# Reshaping a nanobody against a BrnT family toxin

A tyrosine sits in a loop near the start of the target, a BrnT family toxin, offering both an aromatic ring and nearby backbone to a partner. Around it lie helical phenylalanines, greasy strand residues and charged loops. The binder was a 122-residue nanobody, and each round altered the best design so far. All structures and binding outcomes here were computed predictions, not experimental measurements.

Target sequence: MKVETTLYGIRFEWDSEKAATNLRKHGVSFEIAREAFFDPFVRVVEASGENEARDALIGMTREGRLLFVVHIEHTDEIFRLISARPATVAERRLYEDG

Starting nanobody: QVQLQESGGGLVQAGGSLRLSCAASGTLFSINVMGWYRQAPGKERELVASILNNGITIYADSVKGRFTISRDNAKNTVYLQMNSLKPEDTAVYYCAVFGPGPYSPGSEYEYWGQGTQVTVSS

Folding the sequences together gives this model.
């Protein structure tokens, strides 16, 4: 089932079954994962794959969780969430570099 | 509490360019999204482009490659550079800002400008 939500005027969508699996596997809800997009210090990382719109970011939630979020910009102003998990040590170092 | 003032609209020939500006007065929270929307006569208001305070941008497919959104966080101002304008870009363009609400967890605010007319003649 497709879930569509909006946070701060930005549209997000995801498959509810994938979201439930992601929560069980990684302890991260997609509702919380949306928050990482708004981190002032977000790191956008291009994820490899056949879909050039598929990207990843490393971003902090409002409660201080640093996440690695895989997403796609489908069409016309919507982000599709694919997966979200806590950042690894290497990803945290990349986020903190500067 | 936030007031938005658009400027830069007008009449332009097809193929021409315009640059819209929108300044926010009042206090914006550190997390905010500024964007441009448009409404042509008899149509629904639609997103043109948004830019997050961290620089992430979103564009409507119909404007990708022709329009560029940018912002100046020090001035709380968002810009829309519109190139290669087409008659179908004719609309009232509205500035908007969104963000987390100040009074309860999970609440959101949104503010809108009064709009500026863009007319593209062929």
């Amino acid at each position: 089932m497709k879930v569509e939500t909006t946070l701060y005027g930005i549209r997000f969508e995801w498959d509810s079954e994938k979201a439930a699996t992601n929560l069980r596997k990684h302890g991260v809800s997609f509702e919380i994962a949306r928050e990482a997009f708004f981190d002032p210090f977000v790191r956008v990382v291009e994820a490899s794959g056949e879909n050039e719109a598929r990207d990843a970011l490393i971003g902090m939630t409002r409660e201080g969780r640093l996440l690695f979020v895989v997403h796609i910009e489908h069409t016309d102003e919507i982000f599709r969430l694919i997966s979200a998990r806590p950042a690894t040590v290497a990803e945290r170092r990349l986020y903190e570099d500067g | 509490q936030v007031q938005l003032q658009e400027s830069g609209g007008g009449l332009v020939q097809a193929g021409g360019s315009l640059r819209l500006s929108c300044a926010a007065s009042g206090t914006l929270f550190s997390i905010n999204v500024m964007g441009w929307y448009r409404q042509a006569p008899g149509k629904e208001r639609e997103l043109v482009a948004s830019i997050l305070n961290n620089g992430i941008t979103i564009y409507a497919d119909s404007v990708k490659g022709r329009f560029t959104i940018s912002r100046d966080n020090a001035k709380n101002t968002v810009y829309l550079q519109m190139n290669s304008l087409k008659p179908e870009d004719t609309a009232v363009y509205y500035c908007a800002v969104f963000g987390p609400g100040p009074y309860s967890p999970g609440s959101e605010y949104e503010y809108w400008g009064q709009g500026t007319q863009v007319t593209v003649s062929s």

Numbering runs sequentially along each chain, without an antibody numbering scheme. At the start, the nanobody's CDR1 lay against target Tyr8, Ile10 and Phe38. CDR2 reached from Ile10 across the Phe37 region to Phe79, while CDR3 met the Tyr8 loop and Arg62.

## Round 1: p.Gly99Thr + p.Pro100Gly

The model suggested that p.Gly99Thr + p.Pro100Gly lowered affinity. In CDR3, Gly99 had grazed target Tyr8, while Pro100 had rested against Tyr8 and Arg62. Moving a glycine and removing a proline ring may have reshaped the loop, but the variant could not be placed reliably on the target.

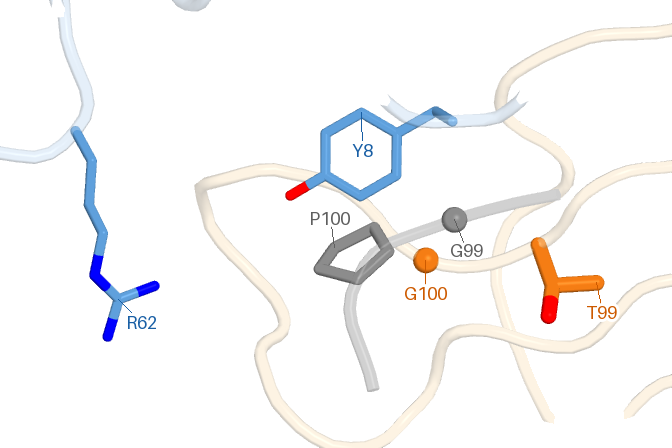
The p.Pro100Gly and p.Gly99Thr substitutions near target Tyr8 and Arg62, with old side chains gray, new ones orange and target residues blue. Here and below, any dashes link polar atoms that lie close in one sampled model; the text counts only contacts that most of the models share.

## Round 2: p.Asn53Tyr + p.Ser104Gly + p.Glu108Val

Set against the starting design, p.Asn53Tyr + p.Ser104Gly + p.Glu108Val was inferior in predicted binding. Asn53 in CDR2 had only brushed the target, and Ser104 in CDR3 had no lasting contact. Glu108, however, had packed against target Leu7 and Tyr8 and hydrogen-bonded to the Tyr8 backbone. A valine side chain cannot form that bond, a plausible cost, although no dependable model of the complex emerged.

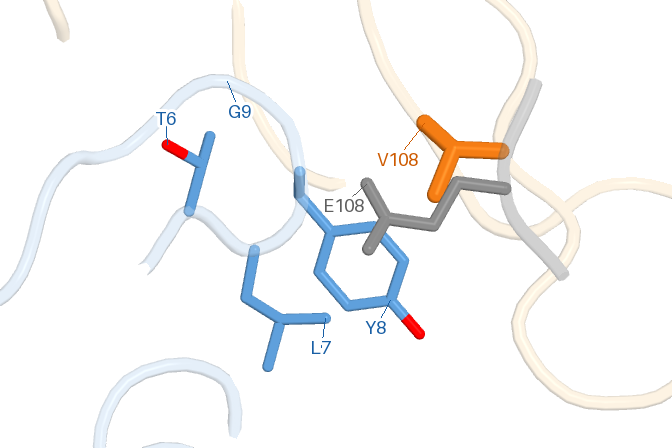
The p.Glu108Val substitution beside target Thr6, Leu7, Tyr8 and Gly9.

## Round 3: p.Val33Ile + p.Asn54Arg

The p.Val33Ile + p.Asn54Arg variant probably bound much less strongly, according to the model, and its position was uncertain. Val33 in CDR1 had sat against target Ile10 and Phe38. Asn54 in CDR2 had hydrogen-bonded to the backbone of target Phe37 and Asp39 while touching Pro40 and Val42. Either larger replacement might have crowded a close fit.

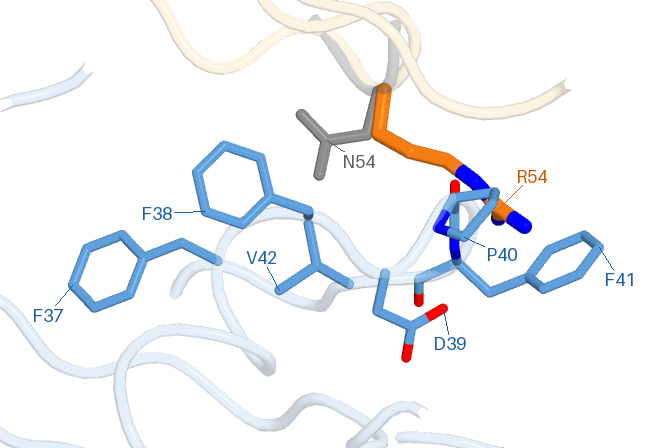
The p.Asn54Arg substitution, overlaid on the earlier pose, beside target residues Phe37 through Val42.

## Round 4: p.Asn54His + p.Tyr59Phe + p.Glu108Phe

With p.Asn54His + p.Tyr59Phe + p.Glu108Phe, the predicted grip was far looser, and no convincing pose was found. Tyr59 in CDR2 had only skimmed target Glu73 and Glu77. The other substitutions put rings in place of Asn54 and Glu108, both hydrogen-bonding partners of the target backbone. Histidine can form such bonds too, but perhaps not with asparagine's geometry.

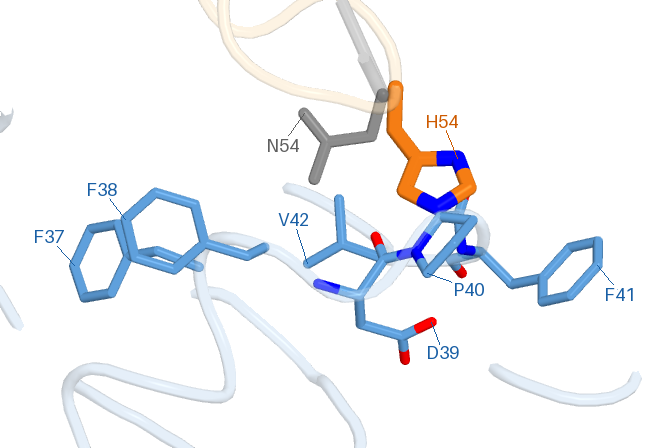
The p.Asn54His substitution, overlaid on the earlier pose, near target residues Phe37 through Val42.

## Round 5: p.Ile58Asn + p.Gly99Ala

The calculations indicated that p.Ile58Asn + p.Gly99Ala left affinity far lower, with no trustworthy placement. Ile58 in CDR2 had leaned on target Glu77 and Phe79, where a polar amide would be a poor substitute for hydrocarbon. Ala99 added just a methyl group at the edge of target Tyr8.

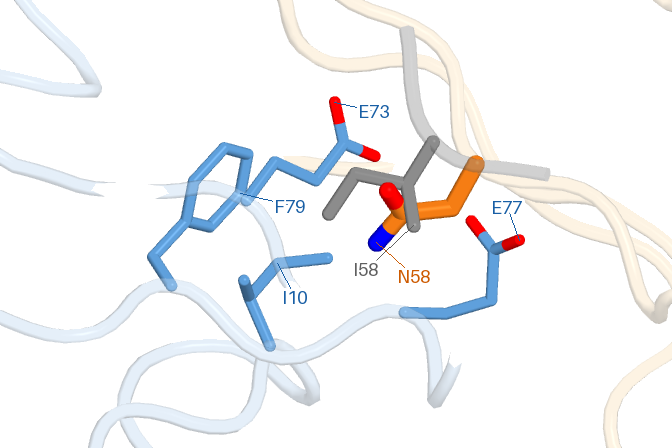
The p.Ile58Asn substitution among target Ile10, Glu73, Glu77 and Phe79.

## Round 6: p.Ile31Tyr + p.Glu108Asp

Compared with the starting design, p.Ile31Tyr + p.Glu108Asp showed inferior computed binding. Ile31 in CDR1 had touched target Tyr8 and Phe38, and tyrosine would need more room there. Asp108 kept the negative charge but, being one carbon shorter, may not have reached the target's Tyr8 backbone. Without a reliable pose, both explanations remained conjecture.

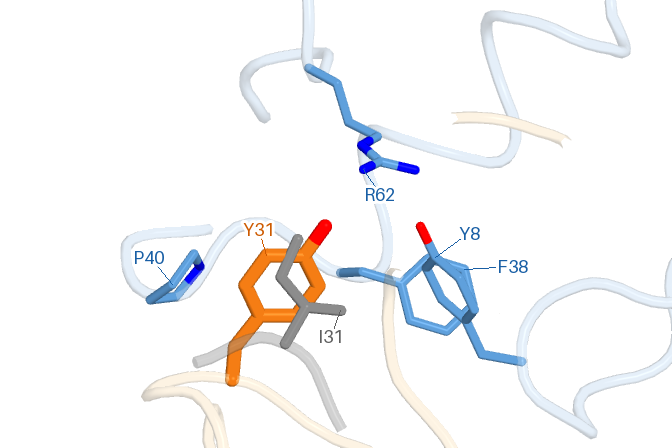
The p.Ile31Tyr substitution near target Tyr8, Phe38, Pro40 and Arg62.

## Round 7: p.Ile56Leu + p.Gly99Ala + p.Pro100Ser

The p.Ile56Leu + p.Gly99Ala + p.Pro100Ser variant was predicted to bind about as strongly as the starting design, which was retained. In CDR2, Ile56 had brushed target Phe37, Val42 and Phe79; leucine, no larger, merely brushed Phe37 and Val44. Ala99 still grazed target Tyr8, and Ser100 kept that contact but lost Arg62.

The binder's Asn32 and Val33 replaced Ile31 against Tyr8, and its Asn53 gained a hydrogen bond to the target's Phe38 backbone. Since Ala99 was tolerated here, Asn58 became the likelier cause of the loss in round 5.

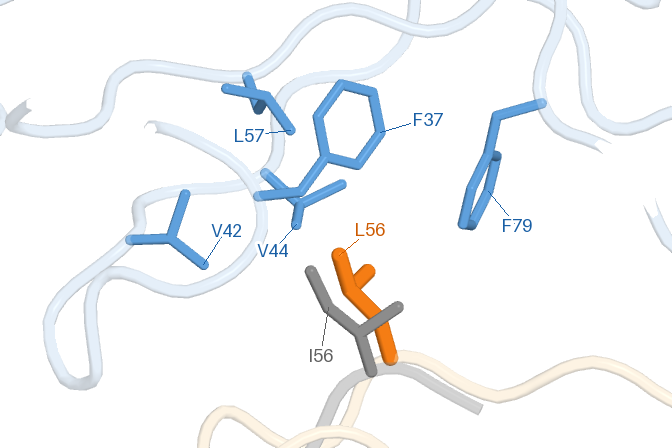
The p.Ile56Leu substitution facing target Phe37, Val42, Val44, Leu57 and Phe79.

## Round 8: p.Leu52Ile + p.Ile58Met + p.Gly99Tyr

The modelled grip of p.Leu52Ile + p.Ile58Met + p.Gly99Tyr was much looser, and its pose was unresolved. Leu52 in CDR2 had packed against target Ile10 and Phe38, and Ile58 against Glu77 and Phe79. Both replacements stayed hydrophobic but changed shape, while Tyr99 introduced a large ring into CDR3. Any of these could have spoiled the fit.

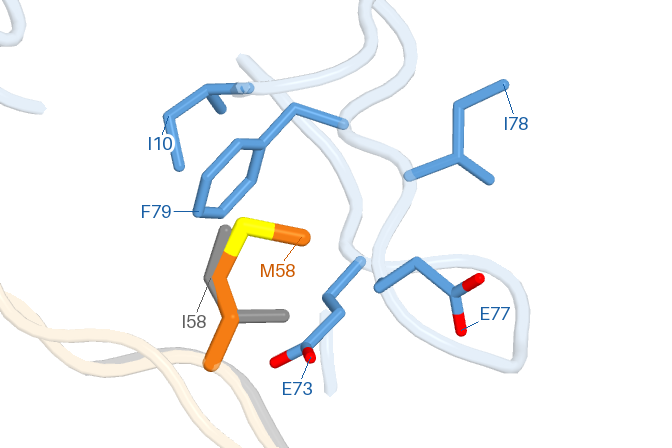
The p.Ile58Met substitution, overlaid on the earlier pose, near target Ile10, Glu73, Glu77, Ile78 and Phe79.

## Round 9: p.Ile56Trp + p.Tyr103Glu

The model suggested that p.Ile56Trp + p.Tyr103Glu raised affinity greatly, making this the best design so far. Where isoleucine had made only glancing contact, Trp56 packed against target Phe37, Val42, Val44, Leu57 and Phe79. Its broad indole ring seemed to cover a hydrophobic patch that isoleucine and leucine had hardly reached. Position 103 in CDR3 had no steady contact before or after, so tryptophan was the likelier contributor, though it was not tested alone.

Elsewhere, the binder's Asn32 settled against target Tyr8 and Phe38, and Val33 gained Tyr8 as Ile31 left it. Asn54 lost its bond to target Asp39, and framework Asp61 no longer sat near the like-charged target Asp76.

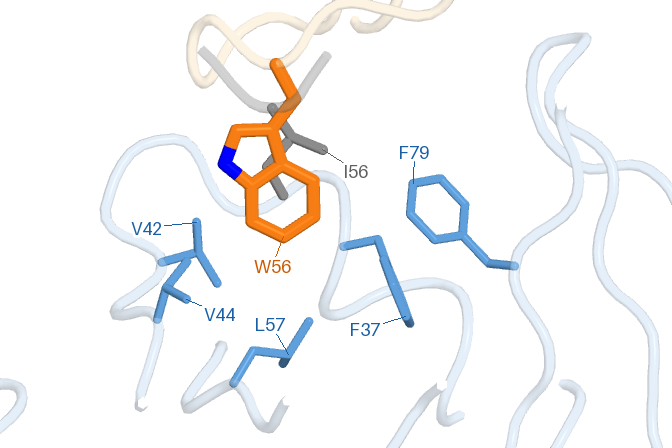
The p.Ile56Trp substitution facing target Phe37, Val42, Val44, Leu57 and Phe79.

## Round 10: p.Ser50Tyr + p.Leu52Arg + p.Ser107Asp

Against the Trp56 design, p.Ser50Tyr + p.Leu52Arg + p.Ser107Asp was far inferior in predicted binding and lacked a credible pose. Tyr50 added bulk where serine had skimmed target Ile10, and Arg52 put a charge where leucine had met Ile10 and Phe38. Burying that charge would probably be costly. Asp107 replaced a CDR3 serine whose backbone had hydrogen-bonded to target Arg62.

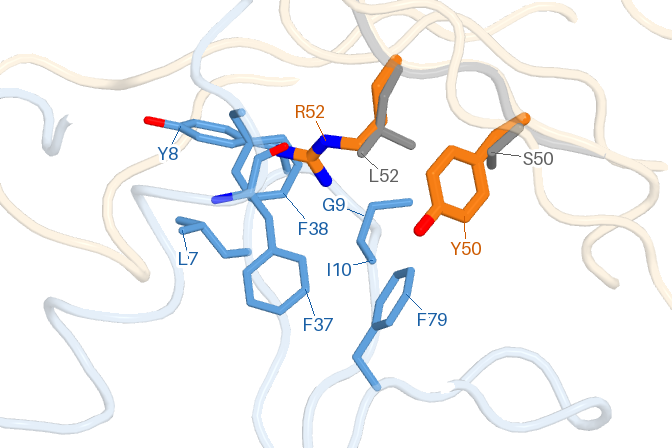
The p.Leu52Arg and p.Ser50Tyr substitutions, overlaid on the earlier pose, near target Leu7 through Ile10, Phe37, Phe38 and Phe79.

## Round 11: p.Phe29Tyr + p.Leu52Phe + p.Gly101Ser

The p.Phe29Tyr + p.Leu52Phe + p.Gly101Ser variant was expected to bind more strongly and became the best design so far. Phe52 kept leucine's contacts with target Ile10 and Phe38 and also reached Phe79, suggesting that an aromatic ring suited this nonpolar cluster. Position 29 in CDR1 still had no steady contact, and Ser101 preserved glycine's backbone hydrogen bond to target Arg62. The combination prevailed even though Trp56 stopped packing against target Phe79, and Glu108 against Leu7.

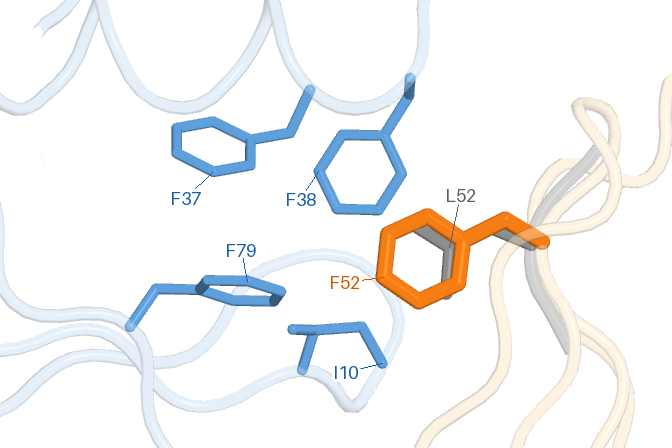
The p.Leu52Phe substitution among target Ile10, Phe37, Phe38 and Phe79.

## Round 12: p.Pro100Glu + p.Glu108Phe

The computed grip of p.Pro100Glu + p.Glu108Phe was far looser than that of the round 11 design. Where proline had simply packed, Glu100 formed a salt bridge with target Arg62 and a hydrogen bond to Tyr8. Phe108 lay against target Leu7 and Tyr8 but gave up glutamate's bond to the backbone.

The binder's Ser101 and Ser107 also lost their bonds to Arg62, and Asn32 left target Phe38, while Asp61 gained target Thr75. The new contacts apparently could not repay the loss of the existing network.

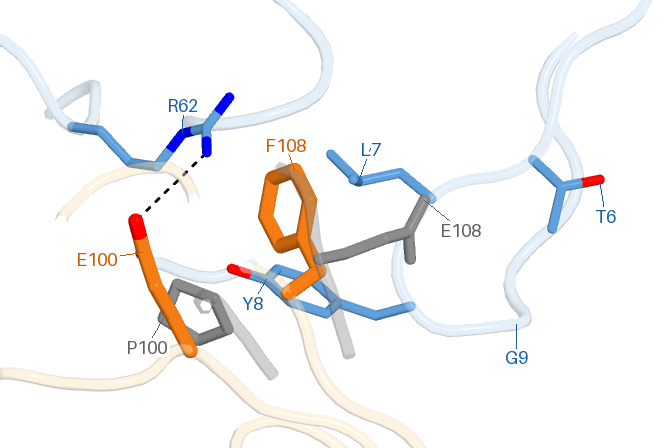
The p.Glu108Phe and p.Pro100Glu substitutions near target Thr6 through Gly9 and Arg62.

## Round 13: p.Asn53Ile + p.Asn54Leu + p.Glu108Ile

The model indicated that p.Asn53Ile + p.Asn54Leu + p.Glu108Ile left affinity much lower, with no secure placement. The original residues had hydrogen-bonded to the target backbone at Phe38, Phe37 and Tyr8, respectively. Hydrocarbon side chains cannot do this, and may have left those backbone groups covered but unpaired.

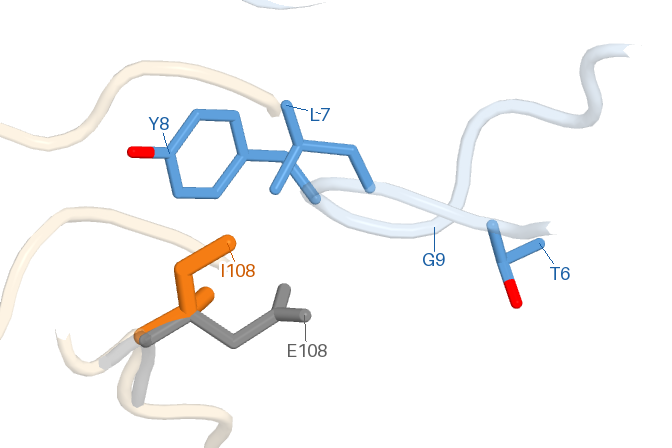
The p.Glu108Ile substitution, overlaid on the earlier pose, beside target Thr6 through Gly9.

## Round 14: p.Ile58Leu + p.Pro105Leu

Next to the best design so far, p.Ile58Leu + p.Pro105Leu had far inferior predicted binding. Leu58 kept target Ile10 and Phe79 but traded Glu77 for Glu73, while framework Leu47 picked up Glu77. Leu105 in CDR3 grazed target Arg62, as proline had, and also Glu63. These modest shifts did not explain so large a drop.

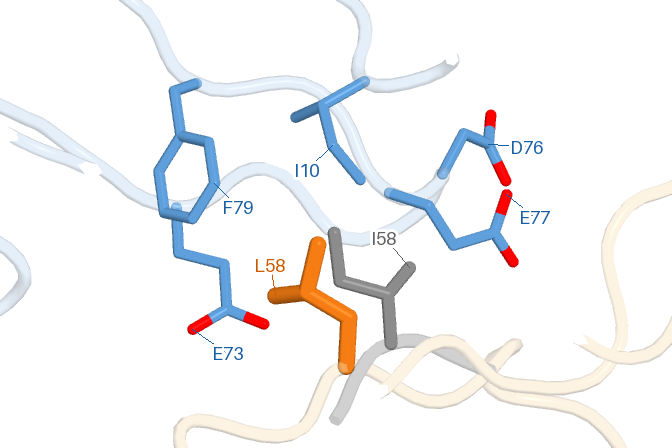
The p.Ile58Leu substitution among target Ile10, Glu73, Asp76, Glu77 and Phe79.

## Round 15: p.Val33Ile + p.Gly106Gln

The p.Val33Ile + p.Gly106Gln variant probably bound much less strongly, judging by the calculations, which found no firm pose. Val33 had nestled among target Tyr8, Ile10 and Phe38, perhaps without room for another carbon. Gly106 had only brushed target Arg62, but its flexibility may have helped the neighboring Ser107 bond there.

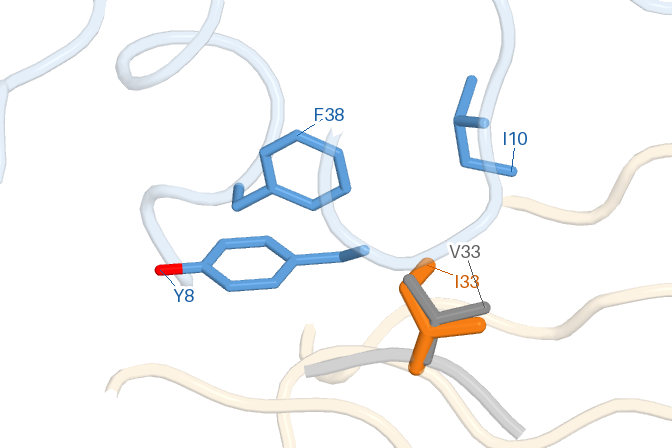
The p.Val33Ile substitution among target Tyr8, Ile10 and Phe38.

## Round 16: p.Val33Phe + p.Gly106Tyr

With p.Val33Phe + p.Gly106Tyr, the predicted grip was far looser and the complex poorly defined. Aromatic rings replaced the small valine against target Tyr8, Ile10 and Phe38 and the glycine beside Arg62. Crowding was again plausible, though the two positions could not be judged separately.

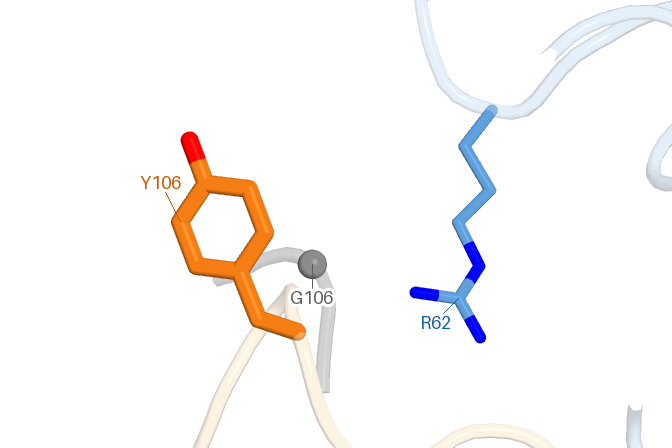
The p.Gly106Tyr substitution near target Arg62.

## The resulting design

The round 11 design was best overall, carrying p.Phe29Tyr + p.Leu52Phe + p.Ile56Trp + p.Gly101Ser + p.Tyr103Glu. Its predicted binding was far better than at the start, with moderate confidence in the modelled interface.

Final nanobody: QVQLQESGGGLVQAGGSLRLSCAASGTLYSINVMGWYRQAPGKERELVASIFNNGWTIYADSVKGRFTISRDNAKNTVYLQMNSLKPEDTAVYYCAVFGPSPESPGSEYEYWGQGTQVTVSS

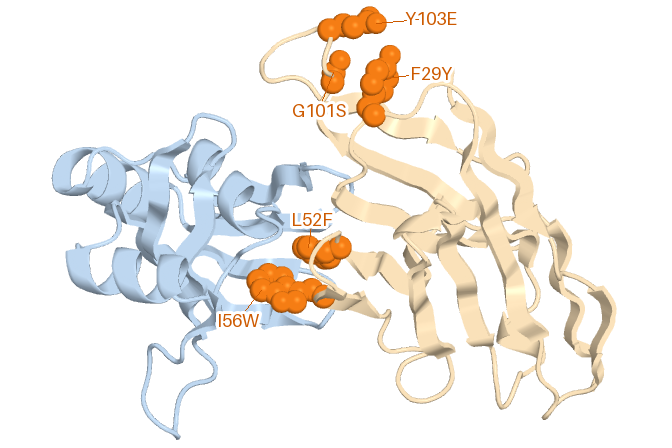
The final complex, with the target pale blue, the binder pale orange and side chains that differ from the start as orange spheres.

## What this target wants from a binder

The predictions favored large aromatic side chains at two CDR2 positions: Trp56 over target Phe37, Val42, Val44 and Leu57, and Phe52 against target Ile10, Phe38 and Phe79. Beside them, they favored keeping the compact, branched Val33 and Ile58. The binder's Asn32, Phe98 and Pro100 helped surround target Tyr8.

Polar contacts completed the modelled interface. The binder's Asn53, Asn54 and Glu108 hydrogen-bonded to the target backbone, the backbone of Ser101 and Ser107 engaged target Arg62, and framework Lys64 formed a salt bridge with target Asp76.

The predictions argued against enlarging binder positions 33 and 106, putting charge at 52 or polarity at 58, and replacing Asn53, Asn54 or Glu108, although every substitution was tested in combination. Overall, they favored covering the available hydrophobic surface while preserving the hydrogen bonds around it.